User: The target is a DUF4160 domain-containing protein: MPKIFEYLGIVIFFYSNEHEPIHVHAKKGEFQSKAEFGIRNGEITEIKIKNISGASPLKGKELKNFEIFLEKYAEKIVEKWVNYFVYHKDVEFEKITKKLK

The starting binder is a nanobody: EVQLVESGGGLVQTGGSLRLSCTASGSIFNFLAMGWYRQVPGTQYELVAGILFRTKIKYEDSVKGRFTISRDNAKNTLYLQMNSLKPEDTGMYYCAGLQDGATSLSWGQGTQVTVSS

Modelled complex:
Amino acid sequence: MPKIFEYLGIVIFFYSNEHEPIHVHAKKGEFQSKAEFGIRNGEITEIKIKNISGASPLKGKELKNFEIFLEKYAEKIVEKWVNYFVYHKDVEFEKITKKLK
Amino acid sequence: EVQLVESGGGLVQTGGSLRLSCTASGSIFNFLAMGWYRQVPGTQYELVAGILFRTKIKYEDSVKGRFTISRDNAKNTLYLQMNSLKPEDTGMYYCAGLQDGATSLSWGQGTQVTVSS
């Protein structure tokens, strides 16, 4: 599944979409978490970070960085998801080198 | 179990216009993405026009400037206004949508568009 972003060494990528909400995985080193996007009335209304069974979750600074990234890039992530899984279009990988606030 | 029902297809001459409609049995507010696909015989389905987040519109290059996608929330209906039709626009047109939280499209049964020279 494609990588879609990298932010401060955290790689964001799509994983299998079977039987799950719209989601992405985030990985840094051996640590991995996922984010699920709640959609209501065609809008993002909720983002939940979840553990992945059998993986150590992002924590501390890495978790905070991921949370900030999700806050700023939620619509772009979902747009890439729809483009890839629904419209069957290629998606670009984007490396975000500036620290988000 | 949302049903999508298309209408408005038919036979039209080159340069003519058609307006396709797609009415949902449930609320179209419950769709993250909606769009129109077409299939020309012997080809794969292609996206013609789509709406994401209720407002972000995309068109295939071959129809841009000629086709207009829109939603009427009060009527629970997605439209495709097709102007300046060409024979290559001939095909079966399908309404499709991604319900909030779904991972696959819901599809209508299709409506035939035939453009004669």

Where do they meet?

Expert: The binder's CDR loops reach a stretch of target strand and loop from Ile39 to Ile44, and a helical face where hydrophobic Val78, Val82, Val86 and Tyr87 adjoin acidic Glu75 and Glu79. Numbering is sequential along each chain. All structures and binding effects here are computed and would need experiments to confirm them. Each trial alters the template, the best binder so far.

User: Is aspartate 100 to glutamate a downgrade from the template?

Expert: Yes, a predicted downgrade. In CDR3, Asp100 hydrogen-bonds to the backbone of target Asn41 and Gly42. Glutamate bonds to Arg40 and Asn41 instead, suggesting that its extra length misplaces the carboxylate.

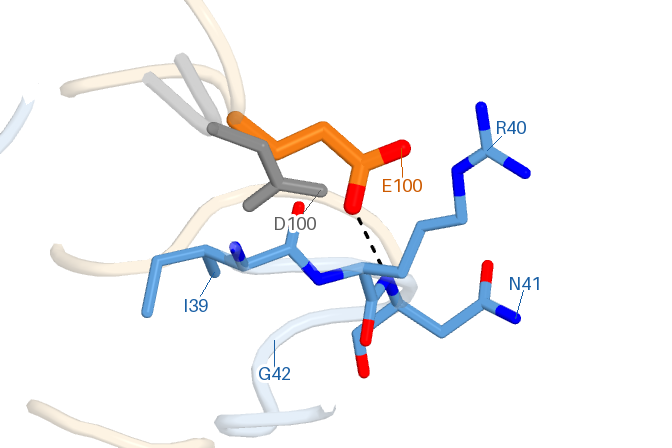
Aspartate 100 (gray) to glutamate (orange), with target Ile39 through Gly42 (blue). In every panel, a dashed line is a polar contact in that particular model; the text goes by what most predictions agree on, which may be fewer bonds.

User: Suppose we change phenylalanine 29 to asparagine. Is the binder poorer?

Expert: No, it is predicted to be better, and becomes the template. This CDR1 position keeps its backbone hydrogen bond to target Gly42, so the contacts don't explain the gain.

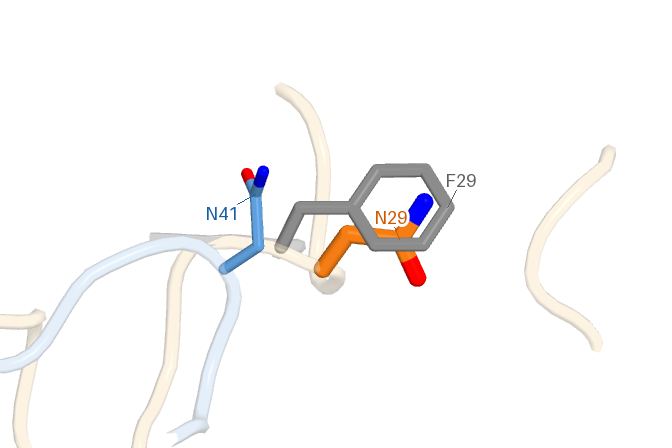
Phenylalanine 29 to asparagine, near target Asn41.

User: Does leucine 52 to isoleucine leave affinity intact?

Expert: Predicted affinity actually increases, and the substitution is kept. This CDR2 residue still meets target Glu79 and Val82 and adds Tyr87, which also hydrogen-bonds to the backbones of binder Met34 and Ile51. Binder Leu32 gains target Val82, while binder Arg54 leaves Gly42. Branching nearer the backbone may fit the helix better.

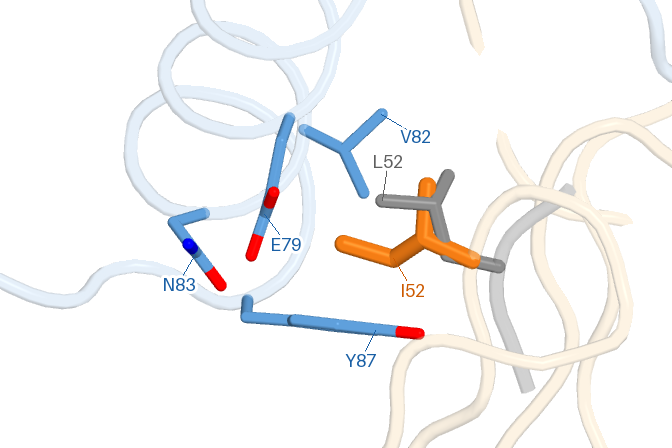
Leucine 52 to isoleucine, with target Glu79, Val82 and Tyr87.

User: Do phenylalanine 53 to glutamine and threonine 103 to serine leave binding intact?

Expert: No, they impair predicted binding. The CDR2 ring rests against target Glu43, Ile44, Glu75 and Val78, whereas glutamine offers hydrogen bonds to Gly42 and Glu75. Position 103 in CDR3 only grazes the target either way. Lost packing is the likelier cause, though neither substitution is tested alone.

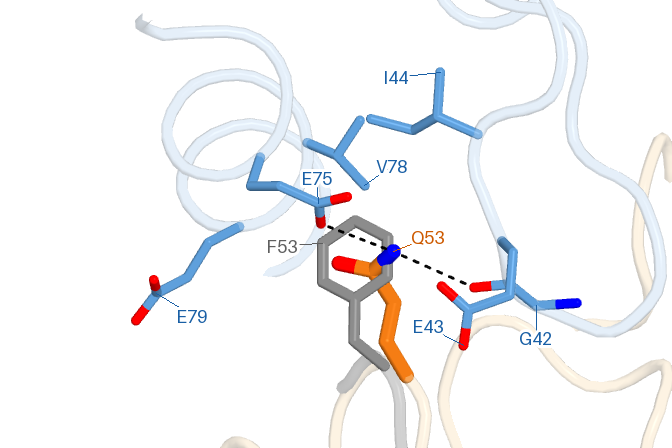
Phenylalanine 53 to glutamine, with target Gly42, Ile44, Glu75 and Val78.

User: Is leucine 32 to valine, with isoleucine 51 to alanine, bad news?

Expert: Yes, modelled binding suffers badly. Shortened residue 32 in CDR1 keeps target Ile39 but loses Val78 and Val82. Residue 51 in CDR2 retains its backbone bond to target Tyr87, though alanine might support the loop less well. Either could contribute.

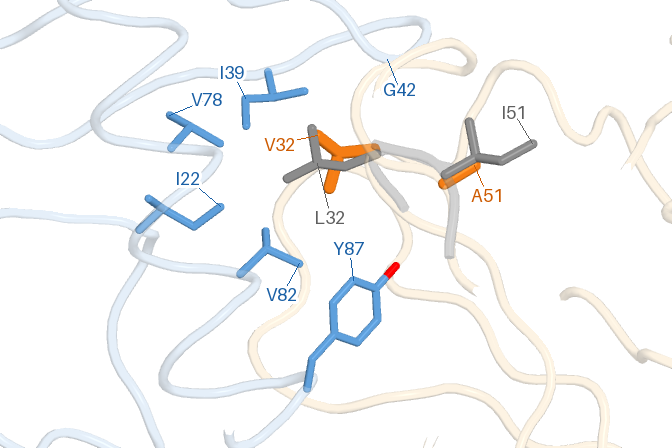
Leucine 32 to valine and isoleucine 51 to alanine, with target Ile39, Val78, Val82 and Tyr87.

User: Does alanine 33 to serine make the binder stick better?

Expert: No, predicted binding is worse. This CDR1 alanine brushes target Val82 and Tyr87, and serine also brushes Val86. Binder Met34 loses its bond to Tyr87, though that may not be the cause.

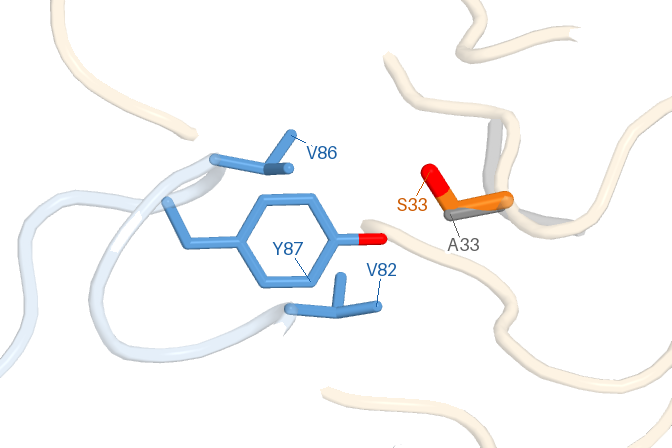
Alanine 33 to serine, with target Val82, Val86 and Tyr87.

User: Should asparagine 29 to serine count as a downgrade?

Expert: Yes, a computed downgrade. The backbone bond to target Gly42 survives, while binder Phe53 loses contact with target Glu43. Asparagine may favor a useful loop shape, since its direct contact doesn't distinguish it from serine or phenylalanine.

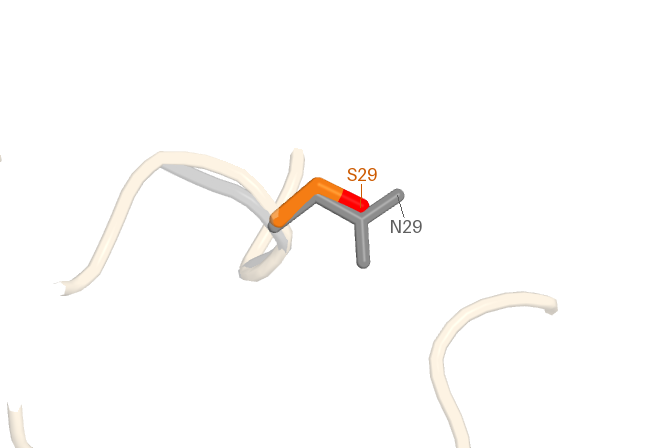
Asparagine 29 to serine in the binder.

User: Suppose we change lysine 58 to threonine and leucine 105 to glutamine. Is the binder poorer?

Expert: No, it is expected to be better, and both join the template. In CDR2, Lys58 lies against target Lys89; threonine hydrogen-bonds to that lysine and contacts Tyr87. Residue 105 in CDR3 touches target Val86 either way. Replacing a like-charge pairing with a hydrogen bond plausibly helps, but the credit belongs to the pair.

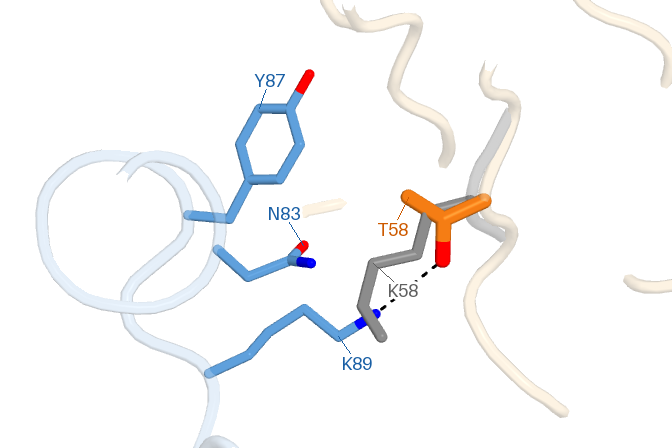
Lysine 58 to threonine, with target Asn83, Tyr87 and Lys89.

User: Do lysine 56 to isoleucine and alanine 102 to lysine leave affinity intact?

Expert: Yes, predicted affinity is intact, and the template stands. In CDR2, isoleucine settles against target Glu79, which lysine only skims. Residue 102 in CDR3 has no lasting contact either way, although binder Thr103 gains target Trp81.

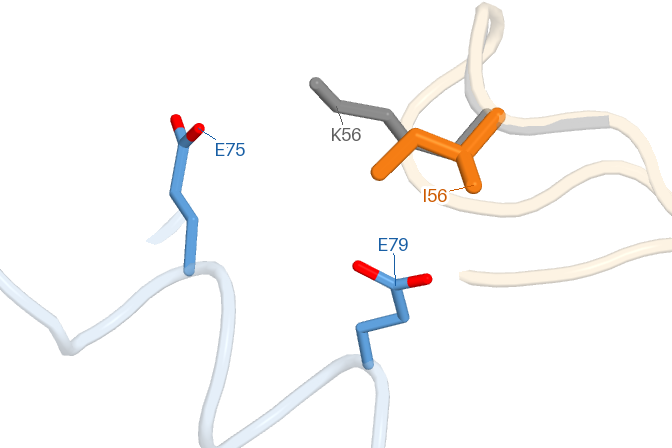
Lysine 56 to isoleucine, with target Glu75 and Glu79.

User: On this template, does alanine 33 to serine leave binding intact?

Expert: Yes, predicted binding is essentially untouched. Serine again adds a faint contact with target Val86, but binder Met34 now keeps its bond. The substitution's cost seems to depend on the surrounding design.

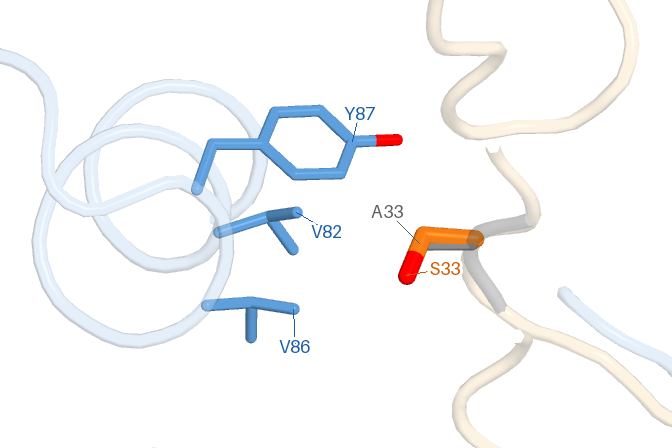
Alanine 33 to serine, beside target Val82, Val86 and Tyr87.

User: Is lysine 56 to isoleucine alone bad news?

Expert: No, the prediction is neutral. Closer packing against target Glu79 again brings no benefit, perhaps because a carboxylate is a poor partner for a hydrocarbon.

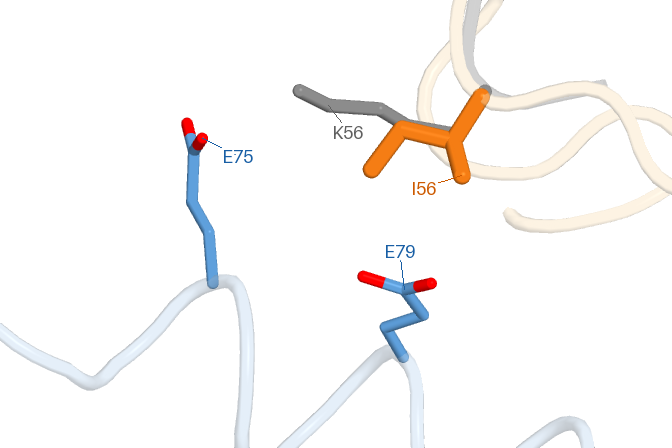
Lysine 56 to isoleucine, near target Glu75 and Glu79.

User: Does phenylalanine 31 to histidine make the binder stick better?

Expert: No, modelled binding stays roughly where it is. Either ring at this CDR1 position only grazes target Gly42, so there is probably little to gain or lose.

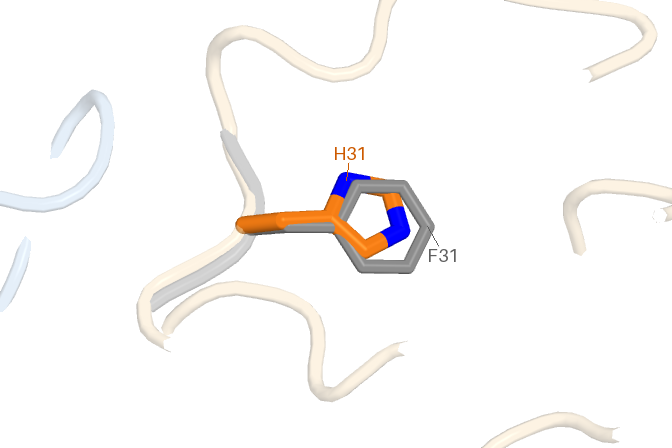
Phenylalanine 31 to histidine in the binder.

User: Is alanine 33 to valine a downgrade?

Expert: No, a predicted lateral move. Valine presses more firmly on target Val82 and Tyr87, binder Lys56 forms a salt bridge with Glu79, and binder Leu98 reaches Trp81. However, binder Leu32 loses Val82, and binder Met34 and Tyr37 lose hydrogen bonds to the helix. These changes may cancel.

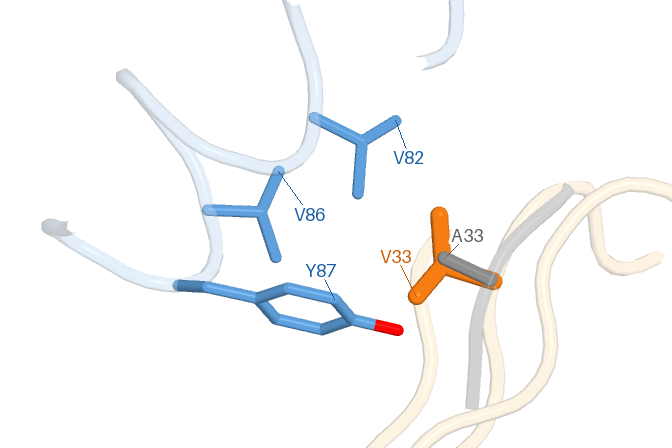
Alanine 33 to valine, with target Val82, Val86 and Tyr87.

User: Suppose we change aspartate 100 to tyrosine. Is the binder poorer?

Expert: Yes, it is predicted to be poorer. Tyrosine keeps target Ile39 and the bond to Gly42 but loses Arg40 and the bond to Asn41. Binder Asn29 and Leu32 also lose their hold on this stretch, suggesting that the ring crowds them.

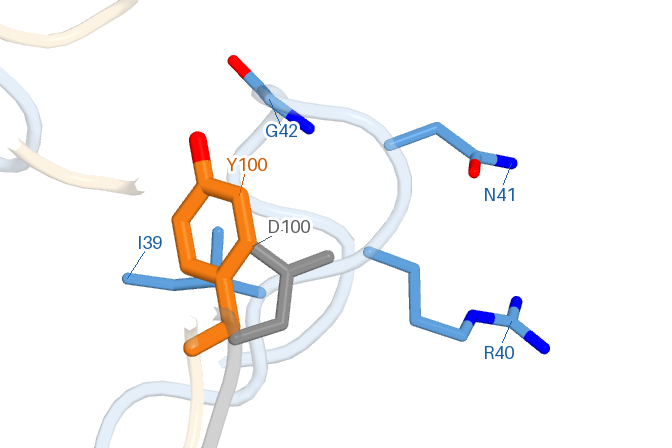
Aspartate 100 to tyrosine, with target Ile39 through Gly42.

User: Does aspartate 100 to leucine leave affinity intact?

Expert: No, computed affinity drops sharply. Leucine still touches target Ile39 and Arg40, but the hydrogen bonds to Asn41 and Gly42 vanish. Since it resembles aspartate in shape, the polar tip appears to be what matters.

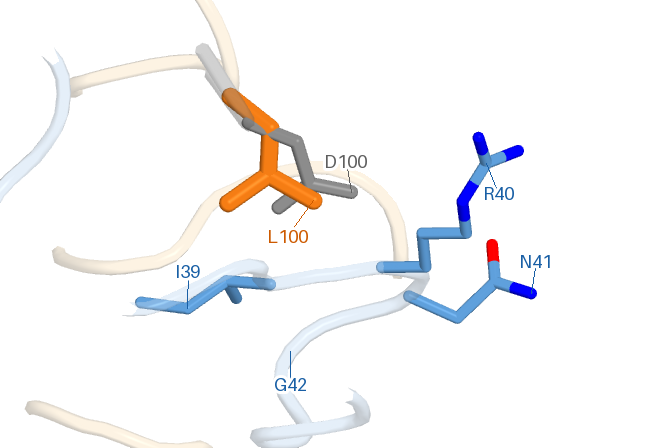
Aspartate 100 to leucine, with target Ile39 through Gly42.

User: Do alanine 33 to serine and glutamine 99 to proline leave binding intact?

Expert: Yes, expected binding is essentially unchanged. Serine, like alanine, only skims the target helix, and neither residue at 99 in CDR3 makes a persistent contact.

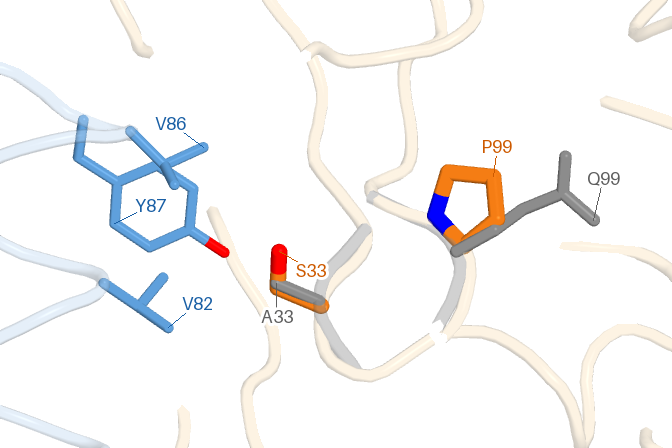
Alanine 33 to serine and glutamine 99 to proline, with target Val82, Val86 and Tyr87.

User: Is lysine 56 to arginine bad news?

Expert: No, it is neutral for predicted binding. Arginine turns a glancing contact with target Glu79 into salt bridges with Glu75 and Glu79. The cost of shedding water may offset the attraction.

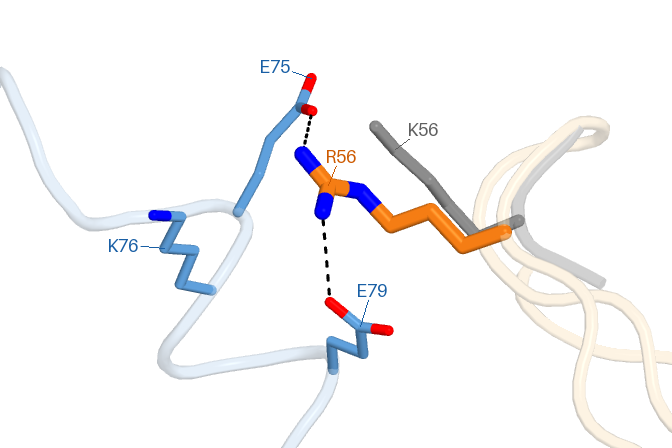
Lysine 56 to arginine, with target Glu75, Lys76 and Glu79.

User: Which design is best overall?

Expert: The template carrying Asn29, Ile52, Thr58 and Gln105, predicted to bind far better than the start: EVQLVESGGGLVQTGGSLRLSCTASGSINNFLAMGWYRQVPGTQYELVAGIIFRTKITYEDSVKGRFTISRDNAKNTLYLQMNSLKPEDTGMYYCAGLQDGATSQSWGQGTQVTVSS

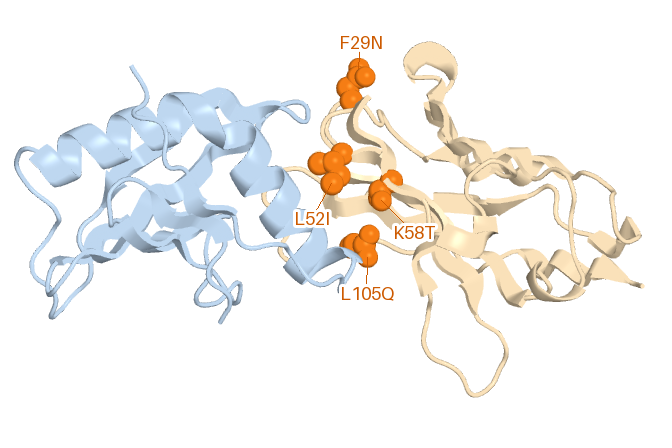
The final complex, with the target pale blue, the binder pale orange and substituted side chains as orange spheres.

User: What does this target want from a binder?

Expert: At the target's Asn41 and Gly42 loop, the predictions favor a short hydrogen-bonding side chain, binder Asp100, along with Asn29 for less evident reasons. Along the helix they favor hydrophobic binder residues: Leu32 and aromatic Phe53 span strand and helix, while branched Ile52 reaches target Val82 and Tyr87. Small, polar Thr58 near target Lys89 is favored together with Gln105.

They argue against longer or nonpolar residues at binder position 100 and, from paired substitutions, against shrinking 32 and 51 or removing the ring at 53. Positions 31, 56, 99 and 102 tolerate the changes tried, as does 33 on the final template, but extra contacts there, even salt bridges, bring no predicted gain.